Researcher: How does a nanobody grip a site where greasy side chains lie among charged ones, spread over strands and a helix? The target is a RimI-like ribosomal protein S18 acetylase from Arthrobacter.

Target sequence: MERALRLRTPEDRDSGFLLDLFTSAAPGREFLPTSLLEMQQRAQHQQWSELWGGSGNVIVEFDGVPAGRIWTAWGTRDIRLVDIALLPAFRGAGLGGRLLGSICEAADIAGLDVRLAVARDNTGALALYQRSGFVAEEAGAVFLSLRRWHESTSAQAHRTS

Starting nanobody, numbered sequentially along the chain: QVQLVETGGGLVQAGGSLRLSCAASGSTSSIYTMGWFRQAPGKEREFVATISRSGDLVYYADSVKGRFTISRDNGKNMVYLQMHSLKPEDTAIYYCAAGRRFFSRDEEDYDYWGQGTQVTVSS

Predicted starting complex, target first:
Amino acid sequence: MERALRLRTPEDRDSGFLLDLFTSAAPGREFLPTSLLEMQQRAQHQQWSELWGGSGNVIVEFDGVPAGRIWTAWGTRDIRLVDIALLPAFRGAGLGGRLLGSICEAADIAGLDVRLAVARDNTGALALYQRSGFVAEEAGAVFLSLRRWHESTSAQAHRTS
Amino acid sequence: QVQLVETGGGLVQAGGSLRLSCAASGSTSSIYTMGWFRQAPGKEREFVATISRSGDLVYYADSVKGRFTISRDNGKNMVYLQMHSLKPEDTAIYYCAAGRRFFSRDEEDYDYWGQGTQVTVSS
């Protein structure tokens, strides 16, 4: 049974949910004090807002329940995928692939590449990105910079016949 | 390039229901997102709802969440807005809109617009 994923603007009531997303996004965070996690999550949010703007930051709901968050920033040459995250309970059922596939489809229609950074130890996300055509541009000590080259609408149509 | 035609507007009592339709034709391969905006008398046009090309992702304004449902036909460029529990505040001209970008609430991100269909909700 396929259900639509609902997107909505974040609200103040989502602070706990977003903290849970942050905590589950990297190994070991679950062992940190809550106040430190809150500080780190706020710092990340502020940094991303300053770099990329807040308008592309949306909550993802599945069956009316907050399940994840996507954050995109639309540039003139590429889309920055700032974040794509799901709570653990919503992983492993193809939802990440549905979200990423929708972003990549929009990018192809707009003629834009997609760029992101992923932690080297986030093997699940890395596997998802690789299946979606992302390739490494730069490898840092902690993060990989990945790029997906856009496909033209004509090339996409031939592939999907 | 792309033509959008809305149908289904009309007069309805408060608490009632109405279904709007939007048909897209022309160069529709350039459309990722379709949706609805509305403009009440004397007000600026505001976002209502959008749906992705596949129908997999939907996005609603807070003022209509739970009352309105956006949907589309599989493999067709027809989008619907099912409106329930209508209020006098929903009275507006409803415009179908289409664009290339991932979801946005900003009308400037939509390249194509219909002529609009009037919805009037009487108290």

Modeller: It has to cover nonpolar surface while leaving polar groups with partners or access to water. All structures and binding effects here come from calculation rather than experiment. Each mutant is compared with the working design, initially the starting nanobody.

Researcher: What does D56N do in CDR2?

Modeller: It comes out behind in the prediction. Binder Asp56 forms a backbone hydrogen bond with target Leu5 and a salt bridge with target Arg98. Asparagine keeps the backbone bond and hydrogen-bonds to target Arg98 and Ser102, but these neutral interactions apparently cannot replace the charge pair.

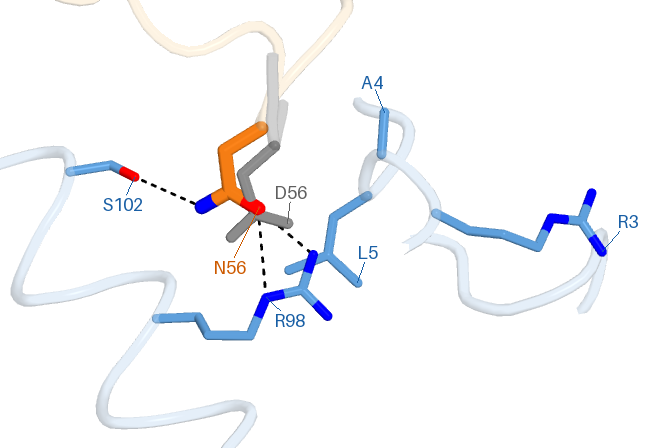
D56N is shown near target Leu5, Arg98 and Ser102, with the old side chain gray, the new one orange and target residues blue. Here and below, any dashes link polar atoms that lie close in one sampled model; the text follows the consensus of the predictions, so the two can differ.

Researcher: How about S30R in CDR1 with F102A in CDR3?

Modeller: The calculation disfavors the pair. Binder residue 30 only grazes target Ile109, as serine or arginine. Binder Phe102, however, nestles among target Leu7, Ile70, Trp74, Ser102, Ile103 and Ala106, and alanine reaches only Trp74. Vacating that largely hydrophobic patch is the likely cost, though the substitutions are not separated.

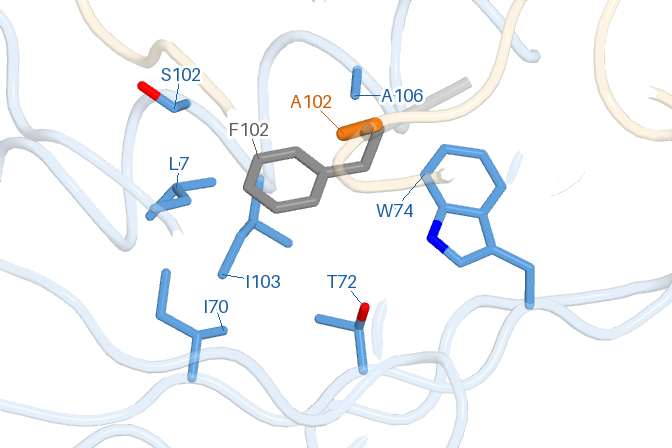
F102A is shown with target Leu7, Ile70, Trp74 and Ile103.

Researcher: And T33A, in CDR1?

Modeller: It is predicted to be damaging. Neither threonine nor alanine makes lasting contact with the target, so the interface does not explain this. Threonine might support the nanobody's own loops.

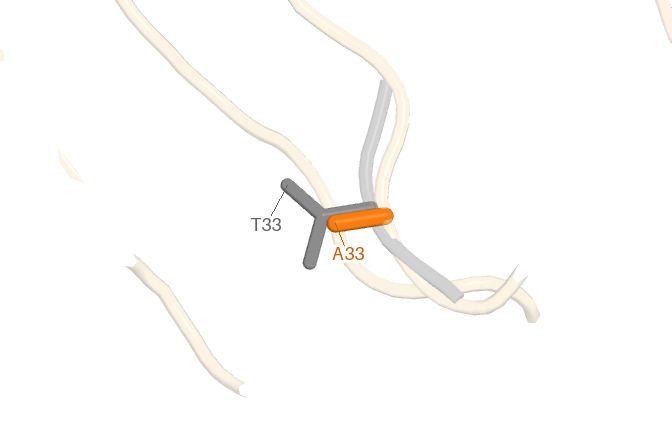
T33A is shown with no target residue near enough to draw.

Researcher: What happens with F103L in CDR3?

Modeller: This mutant comes out ahead in the prediction and becomes the working design. Both side chains rest against target Leu7, and leucine may simply fit better than a flat ring. Elsewhere, binder Tyr59 gains contact with target Val58 and binder Asp106 hydrogen-bonds to target Ser55, while binder Arg53 loses its packing against target Glu105.

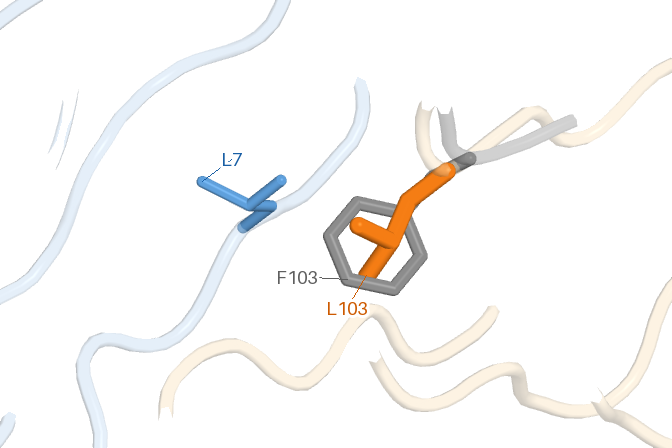
F103L is shown beside target Leu7.

Researcher: Suppose we combine I31K in CDR1 and V58I in CDR2?

Modeller: They are strongly disfavored by the calculation, which finds no reliable binding arrangement. Beforehand, binder Ile31 only brushes target Ile109, while binder Val58 lies against target Arg6 and makes backbone hydrogen bonds with Leu5 and Leu7. A larger residue might upset this strand pairing, but the new lysine could equally be responsible.

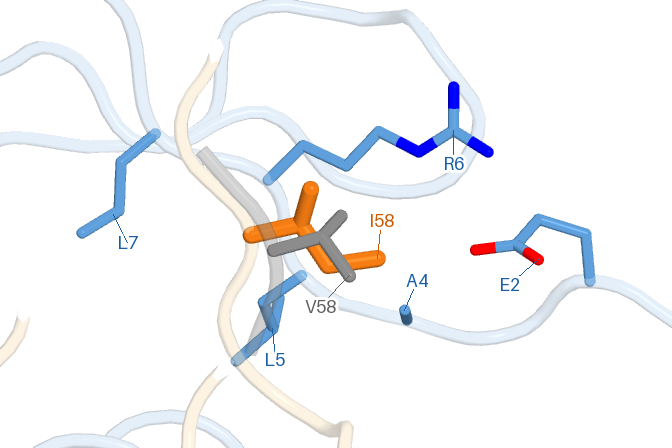
V58I is shown with target Leu5, Arg6 and Leu7.

Researcher: What about I31L and Y32P, both in CDR1?

Modeller: That mutant falls far behind in the prediction. Binder residue 31 stays marginal to target Ile109. Binder Tyr32 lies along the target helix at Glu105, Ala106 and Ile109 and hydrogen-bonds to the backbone of Ser102, whereas proline keeps only the Ile109 contact. Losing the ring and hydroxyl, perhaps with loop distortion, plausibly outweighs a salt bridge gained between binder Arg53 and target Glu105.

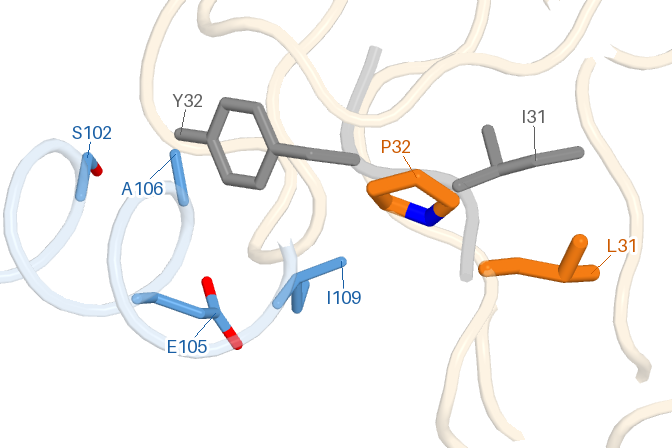
Y32P and I31L are shown with target Ser102, Glu105, Ala106 and Ile109.

Researcher: How do L57I and Y59D fare in CDR2?

Modeller: Together they are predicted to be damaging. Binder Leu57 touches target Leu5 and Ser102, but isoleucine touches Leu7 instead. Binder Tyr59 covers target Leu7, Arg8 and Val58 and hydrogen-bonds to Thr9, while aspartate retains just Leu7. A short, charged side chain seems a poor cover for this surface, although either substitution could contribute.

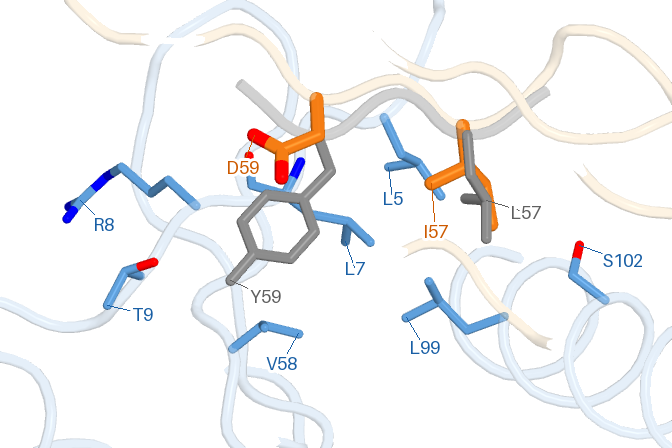
Y59D and L57I are shown with target Leu5, Leu7, Arg8, Thr9, Val58 and Ser102.

Researcher: Does E107S in CDR3 matter?

Modeller: It is predicted to be tolerated, with essentially no change, and the working design keeps glutamate. Neither residue engages the target consistently, and small contact shifts elsewhere bring no net benefit.

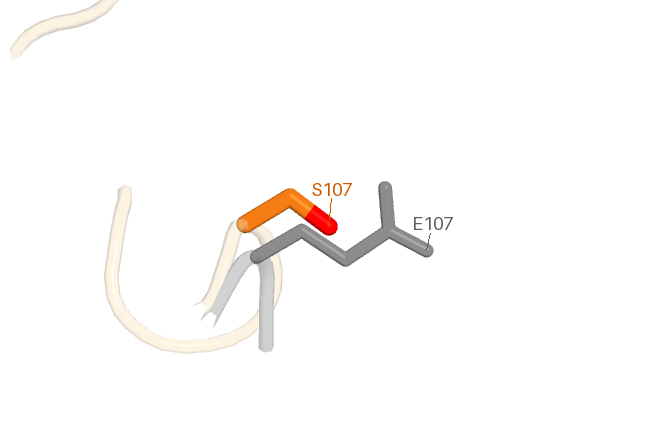
E107S is shown without target residues, none being close enough.

Researcher: And T28I in CDR1 together with R105P in CDR3?

Modeller: The calculation favors them, so both join F103L in the working design. Binder residue 28 has no persistent target contact before or after. Binder Arg105 skims target Thr9, Gly54, Ser55 and Asn57, and proline gives up those light touches. Binder Arg100 gains contact with target Ile109, while the Asp106 hydrogen bond to target Ser55 disappears. Proline might steady CDR3, but the contacts offer no clear explanation, and neither substitution can claim the credit alone.

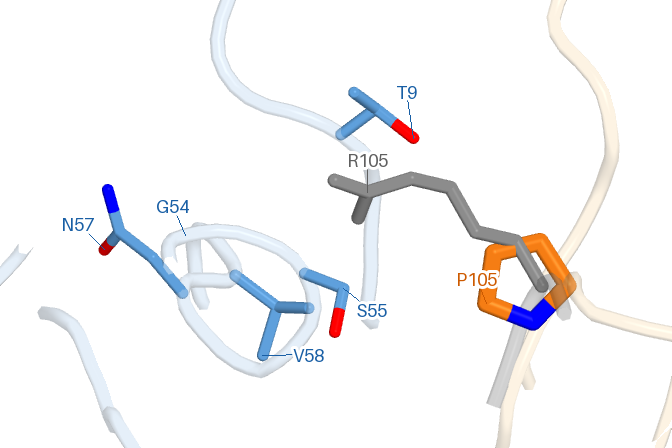
R105P is shown near target Thr9, Gly54, Ser55 and Asn57.

Researcher: What comes of Y32L in CDR1 with V58Q in CDR2?

Modeller: The pair is predicted to be severely damaging, and no trustworthy complex emerges. Leucine lacks the hydroxyl and ring that binder Tyr32 presents to the target helix. Glutamine favors a strand less than valine does, which could disturb the pairing with target Leu5 and Leu7. Both explanations remain conjecture.

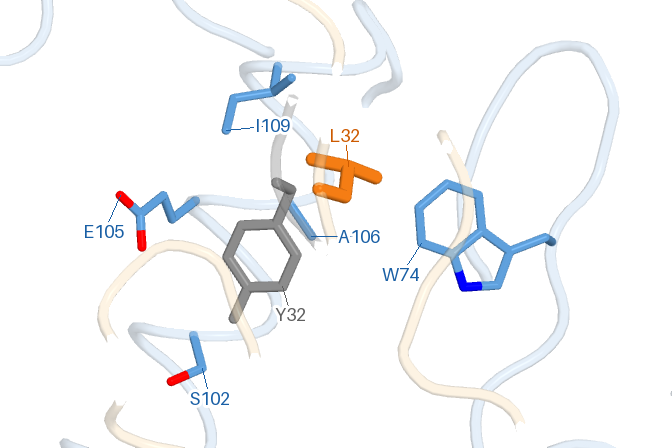
Y32L is shown with target Ser102, Glu105, Ala106 and Ile109.

Researcher: Consider D56L in CDR2 and R101F in CDR3.

Modeller: These come out far behind in the prediction. Binder Leu56 keeps the backbone bond to target Leu5 and leans against Leu5 and Arg98, but cannot form a salt bridge. Binder Phe101 retains arginine's contact with target Trp74 and adds Ala110, while binder Arg100 loses target Ile109. The missing charge pair fits the D56N result, though it may not account for the whole drop.

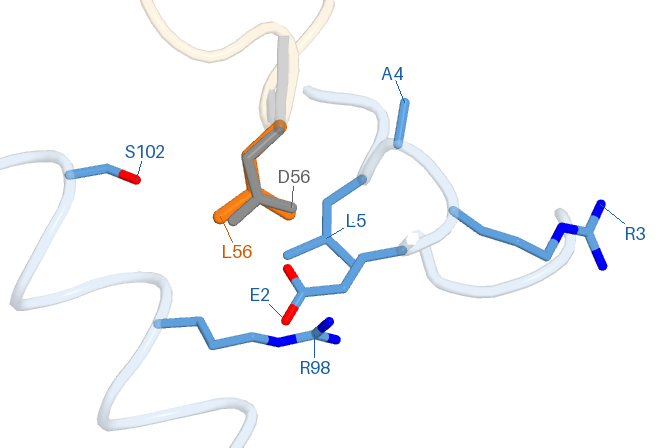
D56L is shown with target Glu2, Leu5 and Arg98.

Researcher: What about Y59W in CDR2 with D106E in CDR3?

Modeller: This combination is predicted to be advantageous, and the working design takes both. Binder Trp59 gives up tyrosine's hydrogen bond to target Thr9 and lies across Leu7, Arg8, Thr9 and Val58. Binder Asp106 only grazes target Ser55, and glutamate has no stable contact. The broader ring is the likelier contributor, but this mutant alone cannot establish that.

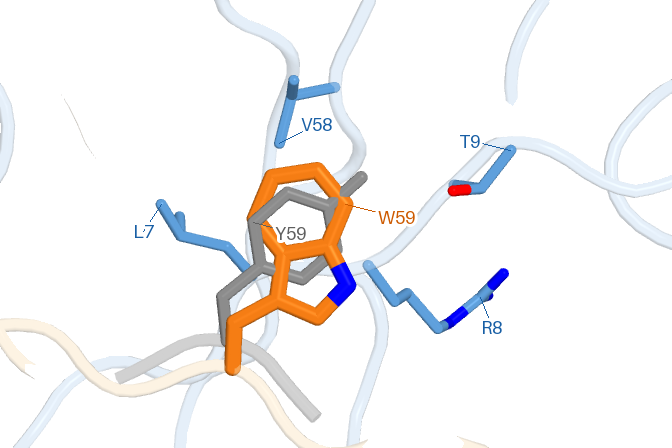
Y59W is shown with target Leu7, Arg8, Thr9 and Val58.

Researcher: And R101N with F102G, in CDR3?

Modeller: They are disfavored by the calculation. Binder Asn101 still meets target Trp74, as arginine does. Glycine abandons the contacts of binder Phe102 with target Leu7, Ile70, Ser102 and Ile103, and scarcely reaches Trp74. Binder Arg100 also loses target Ala110. As with alanine, the exposed hydrophobic patch is the probable cause.

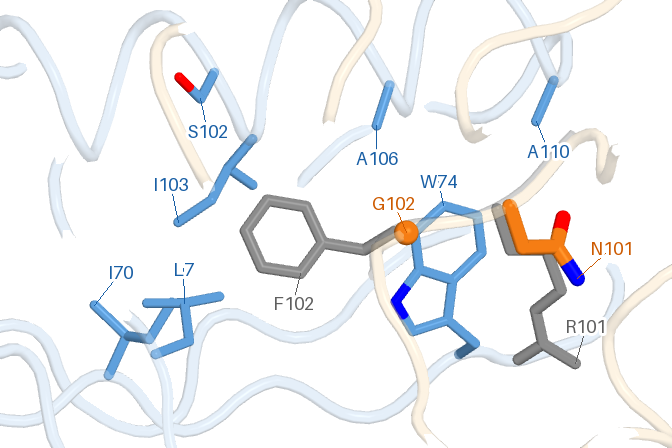
F102G and R101N are shown with target Leu7, Ile70, Trp74 and Ile103.

Researcher: What if W59Y restores tyrosine, with binder Glu106 still present?

Modeller: The reversion comes out behind in the prediction. Tyrosine recovers the hydrogen bond to target Thr9 but loses tryptophan's packing there. This isolates binder position 59, where tryptophan is preferred, probably because broader coverage is worth more than that bond.

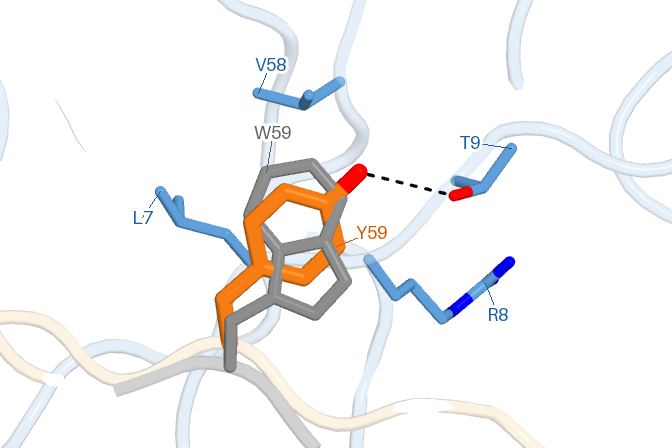
W59Y is shown with target Leu7, Arg8, Thr9 and Val58.

Researcher: How does CDR2 take G55R with D56P?

Modeller: The pair is predicted to be damaging. Binder Gly55 hardly reaches target Ala4, whereas arginine contacts target Arg98 and Gly101 and hydrogen-bonds to the latter's backbone. Binder Ser54 also gains a hydrogen bond to target Glu105. Binder Pro56 preserves the backbone bond with target Leu5 but forfeits the salt bridge. That loss may outweigh the additions, though replacing a flexible glycine could also strain the loop.

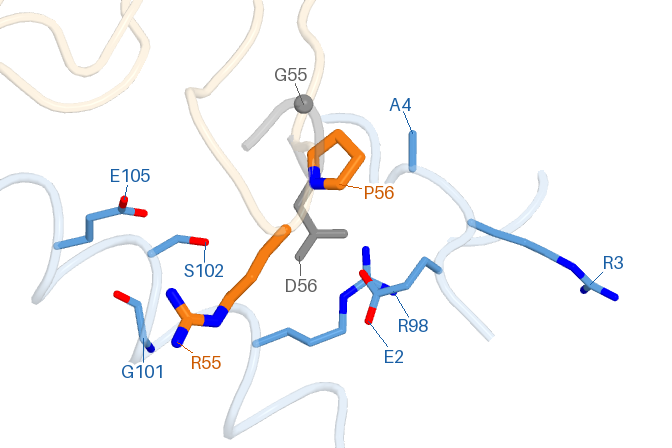
D56P and G55R are shown with target Ala4, Arg98, Gly101 and Glu105.

Researcher: Which design is best overall?

Modeller: The one carrying T28I, Y59W, F103L, R105P and D106E. It comes out far ahead of the start in the prediction, with a confidently modelled interface.

Final sequence: QVQLVETGGGLVQAGGSLRLSCAASGSISSIYTMGWFRQAPGKEREFVATISRSGDLVWYADSVKGRFTISRDNGKNMVYLQMHSLKPEDTAIYYCAAGRRFLSPEEEDYDYWGQGTQVTVSS

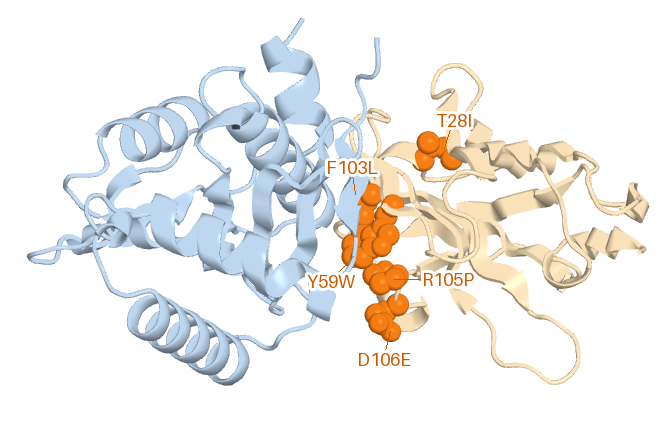
The final complex shows the target in pale blue and the binder in pale orange, with side chains that differ from the start as orange spheres.

Researcher: So what does this target want from a binder?

Modeller: The predictions favor a CDR2 backbone paired with target Leu5 and Leu7 through binder Asp56 and Val58, with a negative charge at 56 facing target Arg98. They favor binder Trp59 across target Leu7 to Thr9 and Val58, and binder Leu103 against target Leu7. With less certainty, because the evidence comes from paired substitutions, they favor keeping binder Phe102 in the hydrophobic patch around target Ile70 and Trp74, and binder Tyr32 along the helix.

They argue against neutralizing binder position 56, shrinking 32, 59 or 102, or swapping Thr33 for alanine, and suggest caution at Val58. Added contacts do not by themselves make a mutant better in these predictions, particularly when the salt bridge to target Arg98 is lost.